The target is a bacterial nuclear transport factor 2 family protein.

Target sequence: MSIYKIIIPALLMFGIQNVKAQTDLEAITSTLLDYLEGTANGEPERVKSAFHDDLNLYSVANDTLQVWYGQDYVGGIKQGKKSNRIGRIVSIDYENDAAIGKIEIMMPGPKRIYTDYLMLLKYQGRWKIIHKSFTYVNYPSD

Starting nanobody, numbered sequentially along the chain: QVQLVETGGGLVQPGGSLRLSCTASGFDFDSKFMTWYRQAPGKQRELVAVIANVTGKANYTDSVRGRFTISRDNTKNMVYLQMNSLKPEDTAVYYCNVYLEDSWGQGTQVTVSS

Backbone model:
């Protein structure tokens, strides 16, 4: 019996034992990427999977709260339509079953840089975005 | 290409009414939030109203809430702004826009003056 037979079973058992459920940080990151990549690539079901069904999006204009209804937001994502947006996860802060993700999205079309503050909760084994507050600034050099 | 054409502006007295229209083309109108903005002389362009694509729900800035009504006709690719009880501070060039686009029409001038 070669040494390779013993090592191979041990590596497989070790690999199986180490293939666990995602860490909370990995799961939060995955949910945020579903939002980012889903909007960039026209994947409405992927974005819907990252959102709580009752999620809305909020911004302020002229000292007035504006509500962008989540059902309408997802319903406006055209399947397969890609965008030139460039998104990144700036930070994640979490404790137990609650999190906040800060996201920056550069949108070359409107020449805007958006900042999203996304609140997440973990329930029923999944991290879901339940709220988005956001703002934007114009590209510099104006 | 996104094209937006605003019409219906004019000169009115305080307390008067106007109805603005916007014809939109070059995008999937039915899938987009539509908006009205305005820009007064010497001021930044400001959001006035938003109308959702699926539910048709509307949202307004406080300065116009109760006086202005945004609506849309998805069969005609049109957005409207009914402006009632107009005040001198409503004087501005009014623009429609599609959410997340930086394409602007020429706008339509609204002047409220006694």
């Amino acid at each position: 019996m070669s040494i390779y037979k013993i090592i191979i079973p041990a590596l497989l058992m070790f690999g199986i034992q180490n293939v666990k459920a995602q860490t909370d940080l990995e799961a939060i990151t995955s949910t945020l990427l579903d939002y980012l990549e889903g909007t960039a690539n026209g994947e409405p079901e992927r974005v819907k999977s990252a959102f709580h069904d009752d999620l809305n999006l909020y911004s302020v204009a002229n000292d007035t709260l504006q509500v962008w209804y989540g059902q309408d937001y997802v319903g406006g994502i055209k399947q397969g339509k890609k965008s030139n947006r460039i998104g990144r996860i700036v930070s994640i802060d979490y404790e137990n079953d609650a999190a906040i993700g800060k996201i920056e999205i550069m949108m070359p079309g409107p020449k805007r840089i958006y900042t999203d503050y996304l609140m997440l909760l973990k329930y029923q084994g999944r991290w879901k975005i339940i709220h988005k507050s956001f703002t934007y600034v114009n590209y510099p050099s104006d | 290409q996104v094209q937006l054409v605003e019409t219906g502006g004019g000169l009115v007295q305080p307390g008067g009414s106007l109805r603005l229209s916007c014809t939109a083309s070059g995008f999937d109108f039915d899938s987009k939030f539509m908006t009205w903005y305005r820009q007064a002389p010497g001021k930044q362009r400001e959001l006035v109203a938003v109308i959702a694509n699926v539910t048709g729900k509307a949202n307004y800035t406080d300065s116009v809430r109760g006086r202005f009504t945004i609506s849309r006709d998805n069969t005609k690719n049109m957005v409207y702004l009914q402006m009632n009880s107009l005040k001198p501070e409503d004087t501005a060039v009014y623009y429609c826009n599609v959410y997340l686009e930086d394409s602007w029409g020429q706008g339509t001038q609204v002047t409220v003056s006694s």

All structures and binding effects described here are predicted by computation, and none is measured.

## Trial 1: A52I and D102M

The binder receives A52I in CDR2 and D102M in CDR3. The starting design, which is the running best, has no reliable pose on the target, so neither old residue has known contacts. Once these replacements are made, the predicted interaction is undermined. The variant cannot be placed reliably either, and the effects of the larger side chain and the lost charge cannot be separated. Both are dropped.

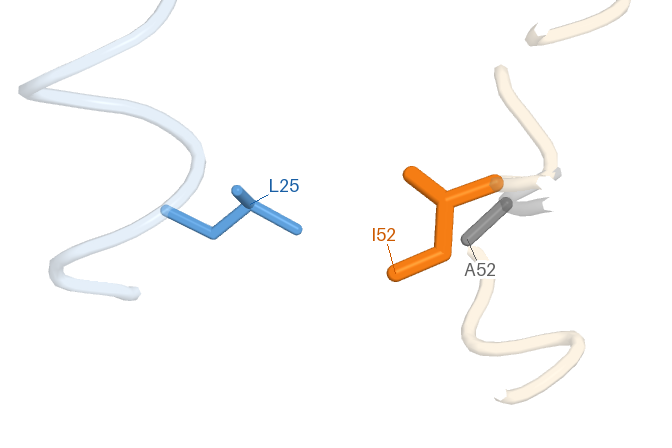
A52I near target L25, with the old binder laid onto the new pose, the old side chain gray, the new one orange and target residues blue. These views use one predicted model apiece and draw its polar contacts as dashes; some don't hold up in repeat predictions, and the text doesn't count them.

## Trial 2: N53Y

N53Y exchanges a small CDR2 amide, with no established partner, for a large aromatic ring. Against the running best, the variant is predicted to bind worse. Its position on the target remains uncertain, so no contact explains the loss. N53 stays.

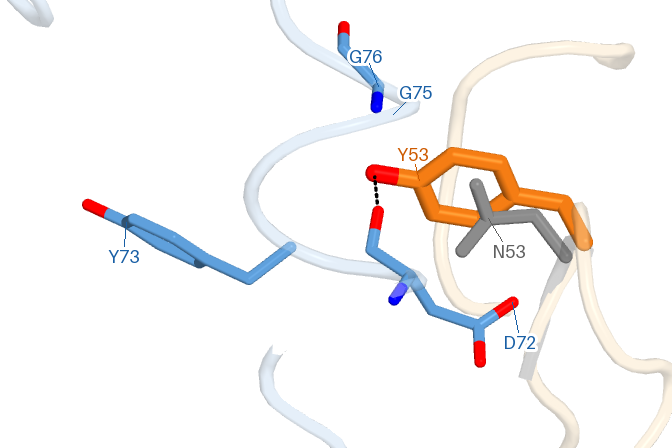
N53Y with target D72, Y73, G75 and G76.

## Trial 3: K57L and Y99I

K57L in CDR2 and Y99I in CDR3 put aliphatic side chains in place of a charged one and an aromatic one, whose contacts are unknown. Introducing the pair decreases the binder's predicted affinity. No trustworthy pose emerges to show which replacement is responsible, and neither is kept.

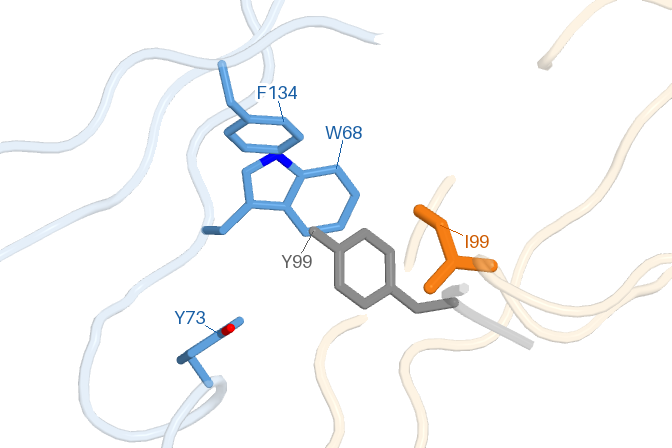
Y99I with target W68, Y73 and F134.

## Trial 4: N53D

N53D adds a negative charge while keeping nearly the shape of the binder's asparagine, which still has no assigned contacts. According to the prediction, it makes the binder worse at holding the target. The charge may be unwelcome, but there is no dependable pose to confirm that. It is discarded.

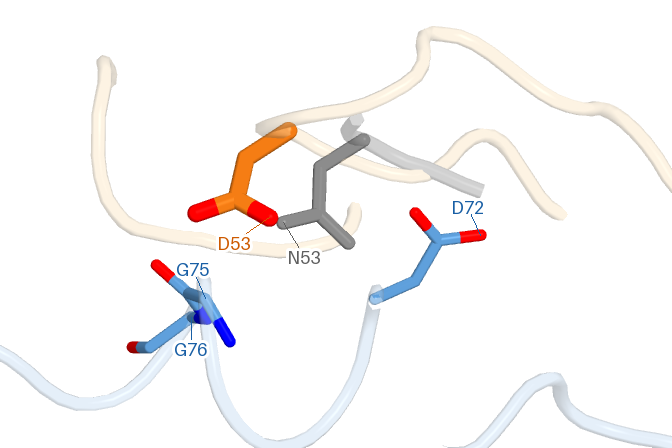
N53D with target D72, G75 and G76.

## Trial 5: T55I and Y99H

T55I removes a hydroxyl from CDR2, and Y99H gives CDR3 a smaller, more polar ring. What the old residues touch is unresolved. The result for predicted binding is a loss relative to the running best. The pose is still unsettled and the cause could lie at either position, so both revert.

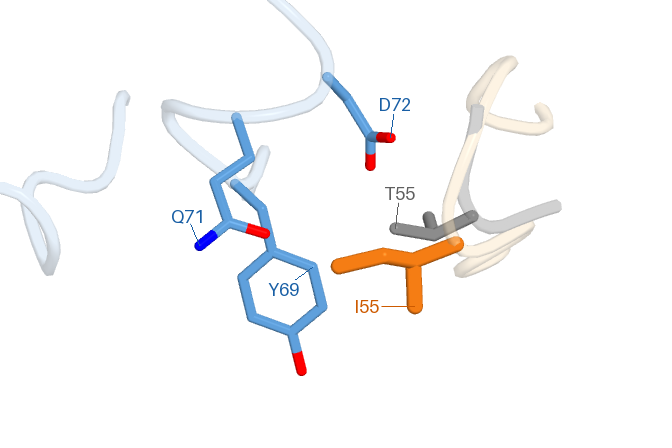
T55I with target Y69, Q71 and D72.

## Trial 6: S31N

S31N enlarges a polar CDR1 residue that has no defined contacts. With it in place, the modelled interaction with the target weakens. The asparagine has no reliable placement that would explain this, and S31 is retained.

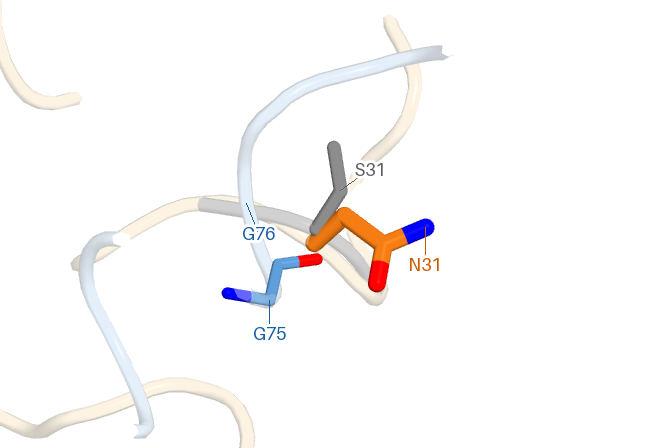
S31N with target G75 and G76.

## Trial 7: F33I

F33I trades a flat CDR1 ring, whose partners are undetermined, for a branched side chain. The prediction puts this variant below the running best. Isoleucine offers less surface for packing, which could matter, though the uncertain pose leaves this a guess. F33 stays.

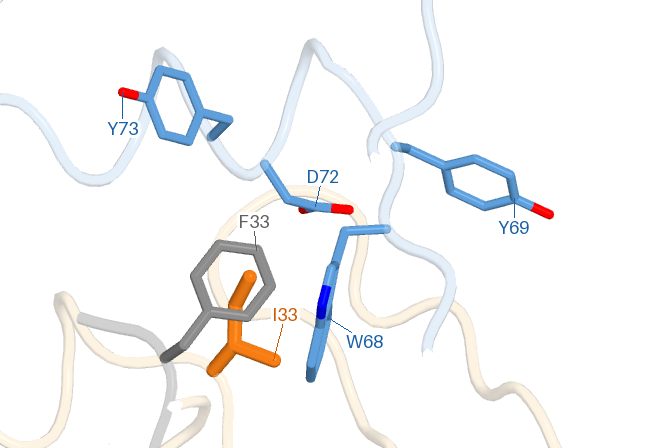
F33I with target W68, Y69, D72 and Y73.

## Trial 8: N53K

N53K puts a long, positively charged side chain in CDR2, where the asparagine has no known partner. Introducing it lowers the expected affinity, again without a credible pose, and it is dropped. An aromatic ring and both charges have now fared worse than asparagine, so simply adding bulk or charge here seems not to help.

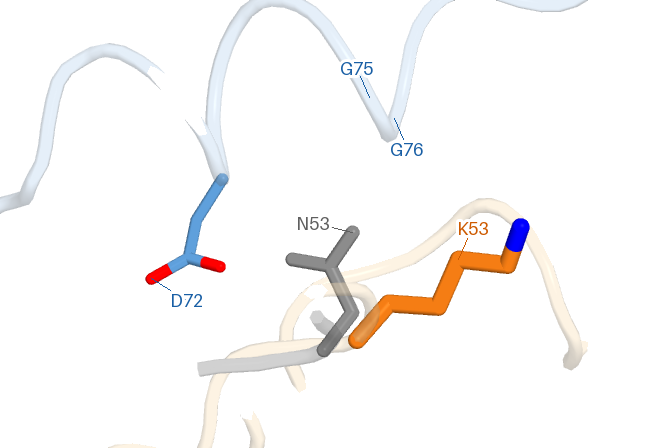
N53K with target D72, G75 and G76.

## Trial 9: K32H

K32H replaces a CDR1 lysine of unknown contacts with a shorter, mostly neutral residue. According to the prediction, the binder is no better or worse at holding the target. Neither version has a well-defined pose, so the tie says little about this position. The starting design remains the running best.

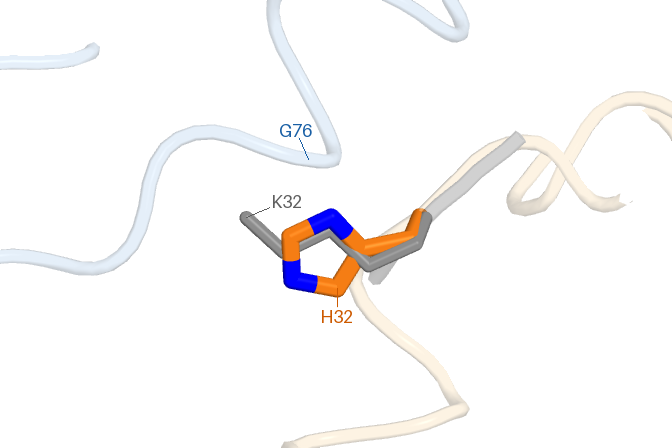
K32H with target G76.

## Trial 10: A52G

A52G removes the methyl group from a CDR2 alanine with no established contacts. Predicted binding shows a gain over the running best. The binder now takes a confident pose, in which G52 just grazes target D72. So light a contact is unlikely to explain the gain. More plausibly, glycine gives the loop the room or backbone freedom to settle against the target, which would also fit the loss in the trial containing A52I. A52G is carried forward.

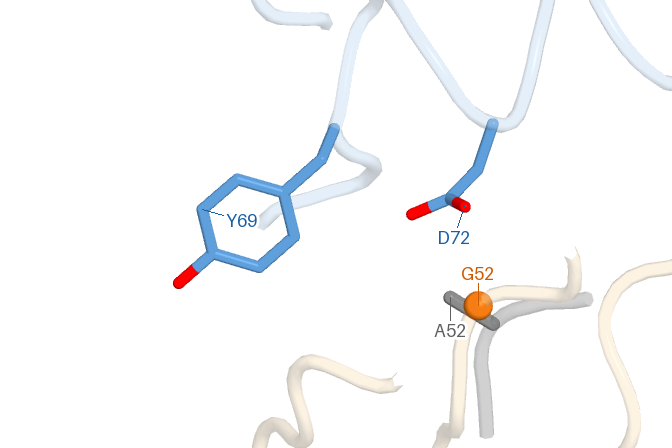
A52G with target Y69 and D72.

## Trial 11: K57V and N59Y

K57V and N59Y both change CDR2. Binder K57 rests on target Y69, while N59 lies against target Q66 and V67 and hydrogen-bonds to the V67 backbone. Once both replacements are made, the predicted interaction is severely undermined, and the binder no longer has a reliable pose. A short valine may fail to reach Y69, or tyrosine may disturb the contact with the target's strand, but this trial cannot tell which. The pair is discarded.

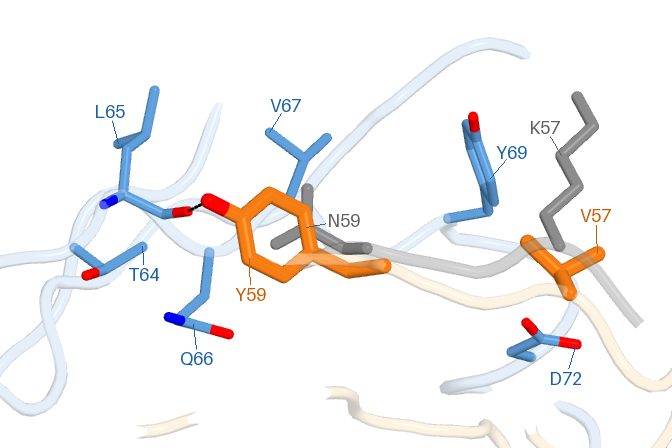
K57V and N59Y with target T64, L65, Q66, V67, Y69 and D72.

## Trial 12: S31H

S31H puts a ring on the CDR1 residue that sits against target G76. The variant and the running best are predicted to bind about equally. H31 also sits against G76, while binder N53 loses its hydrogen bond to the backbone of target D72. The larger side chain finds no new partner, which may be why it brings no benefit. S31 stays.

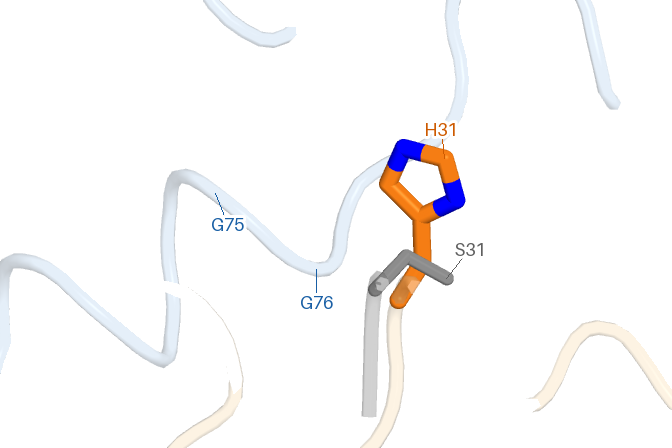
S31H with target G75 and G76.

## Trial 13: N53P and Y99F

This trial combines N53P in CDR2 with Y99F in CDR3. Binder N53 touches target D72, hydrogen-bonding to it through its own backbone and also to the D72 backbone. Binder Y99 rests on target W68. Introducing the pair greatly increases the predicted affinity.

P53 still leans on D72, without the hydrogen bonds, and F99 reaches target F134 as well as W68. Binder T55 loses contact with target Q71. Proline may hold the loop in a suitable shape, which tyrosine, aspartate and lysine would not enforce. Phenylalanine may suit the aromatic patch by keeping a full ring without a polar group, unlike the isoleucine and histidine tried earlier. Neither replacement is tested alone, so the credit belongs to the pair, and both are carried forward.

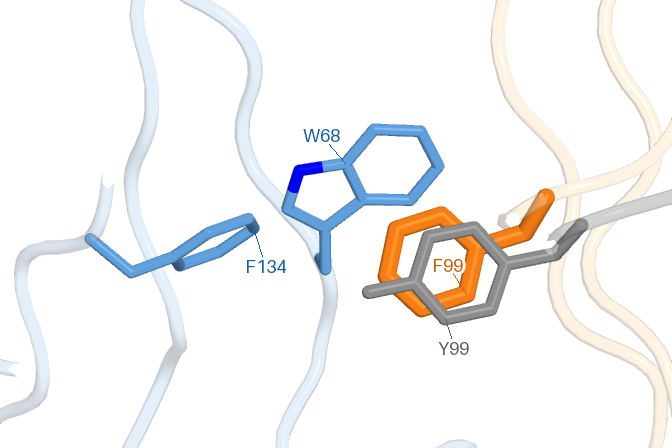
Y99F with target W68 and F134.

## Trial 14: S31G

S31G removes the side chain of a binder residue that now contacts target G76 and K78. According to the prediction, it makes the binder better at holding the target. G31 only brushes those residues, and the salt bridge to target K78 passes from binder D28 to D30. The benefit may come from letting CDR1 adjust, consistent with the larger asparagine and histidine bringing no gain here. S31G joins the running best.

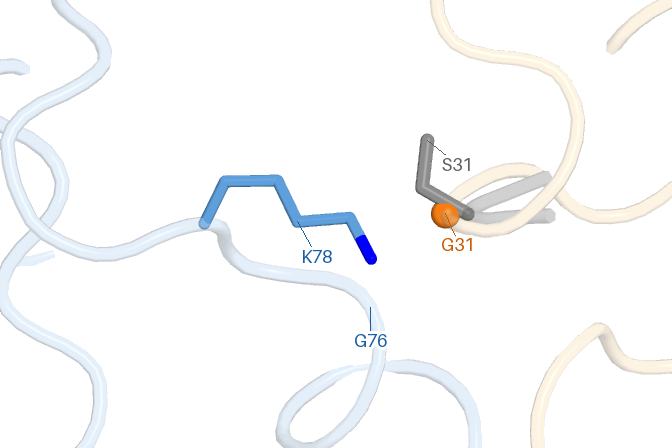
S31G with target G76 and K78.

## Trial 15: K57H

K57H changes the CDR2 lysine that lies against target Y69. The result for modelled binding is parity with the running best. H57 keeps the contact, and binder T55 now touches Y69 too. This suggests that a full positive charge is not essential and that histidine can cover the ring about as well as lysine. K57 is retained.

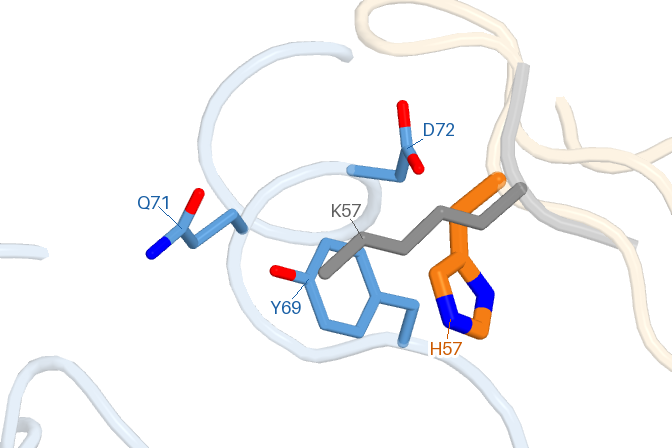
K57H with target Y69, Q71 and D72.

## Trial 16: N59Y

N59Y is now made alone, at a binder residue whose contact is a hydrogen bond to the backbone of target V67. Once it is made, the predicted interaction is strengthened. Y59 gives up that bond and spreads over target L65, Q66, V67 and Y69, while binder V54 loses its packing against target D72. Broad coverage of the strand probably outweighs these losses. The result casts suspicion on K57V in trial 11, although the rest of the binder has changed since then. N59Y is carried forward.

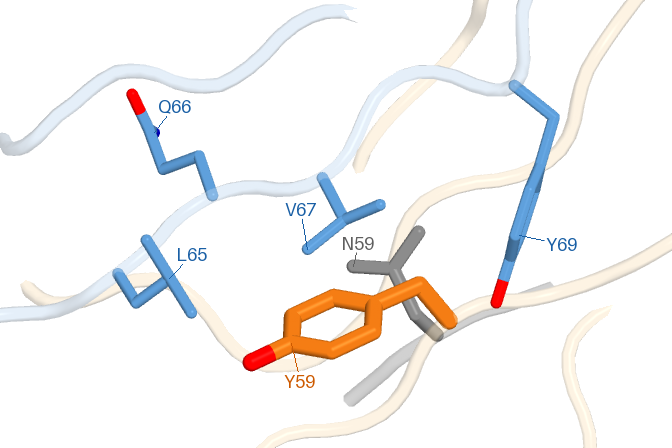
N59Y with target L65, Q66, V67 and Y69.

## Trial 17: F33Y and K57Y

F33Y and K57Y add tyrosines to CDR1 and CDR2. Binder F33 nestles against target W68, D72 and Y73, and K57 against target Y69. The variant is predicted to bind far worse than the running best.

Y33 keeps its neighbors and adds hydrogen bonds to the backbones of target Y69 and Y73. Y57 stays on Y69, which binder T55 now touches and binder Y59 no longer does. These contacts do not readily explain so large a loss. Burying the new hydroxyl at 33 may cost more than its bonds return, or Y57 may crowd Y59 aside. The causes cannot be separated, and both replacements are dropped.

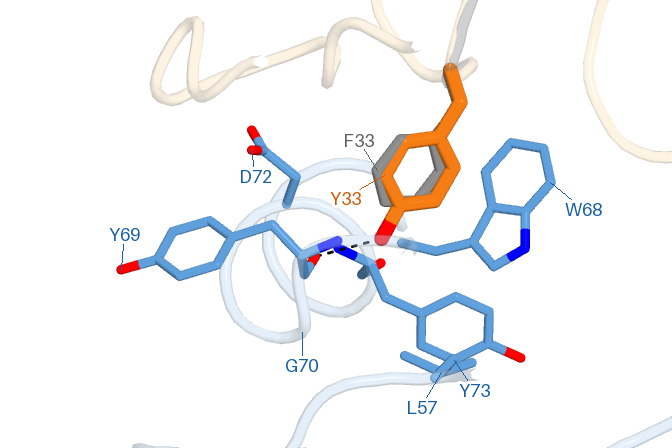
F33Y with target L57, W68, Y69, G70, D72 and Y73.

## Trial 18: Y59K

Y59K puts a flexible, charged side chain in place of the binder ring covering target L65, Q66, V67 and Y69. Introducing it decreases the predicted affinity. K59 keeps V67 and Y69 but misses L65 and Q66, while binder V54 again packs against target D72. Like asparagine, lysine covers less of the strand than tyrosine, which is the likely reason. Y59 stays.

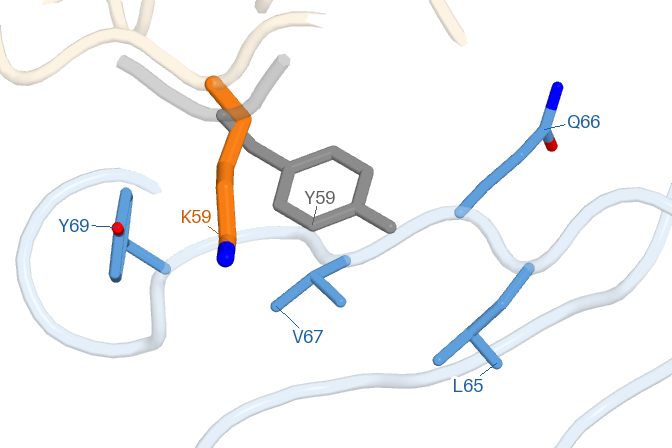
Y59K with target L65, Q66, V67 and Y69.

## The overall best design

The best design comes from trial 16 and carries S31G, A52G, N53P, N59Y and Y99F. It has a confidently modelled interface and is predicted to bind far better than the starting nanobody.

Final sequence: QVQLVETGGGLVQPGGSLRLSCTASGFDFDGKFMTWYRQAPGKQRELVAVIGPVTGKAYYTDSVRGRFTISRDNTKNMVYLQMNSLKPEDTAVYYCNVFLEDSWGQGTQVTVSS

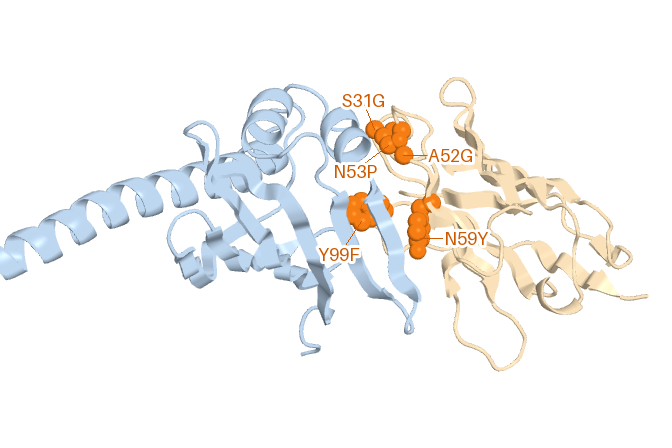
The whole final complex, with the target pale blue, the binder pale orange and the side chains that differ from the start as orange spheres.

## What the target wants from a binder

The predictions favor hydrophobic cover for the target's aromatic patch. Binder F33 and F99 both contact target W68 and Y73, F99 extends to F134, and binder T35 and V50 also meet W68. Along the target strand from L65 to Y69, they favor a broad tyrosine at binder position 59, with lysine or histidine at 57 against Y69.

At the target's helix, the favored CDR2 has glycine at 52 and proline at 53, the latter supported only together with F99. Binder V54 and T55 supply hydrogen bonds to target D72. Glycine is also favored at 31, near target K78, which binder D28 touches in the final model. Other modelled contacts, not tested individually, include binder L100 on target M107 and Y114, a salt bridge from binder D102 to target R112, and framework contacts from Y37 and L47 to target Q66 and from Q44 and R45 to target N62.

The predictions discourage lysine at 59 and the pairs F33Y with K57Y and K57V with N59Y. With less certainty, since the poses are unreliable, they also discourage asparagine at 31, isoleucine at 33, and tyrosine, aspartate or lysine at 53. Overall they favor close packing and a well-shaped CDR2 over simply adding hydrogen bonds.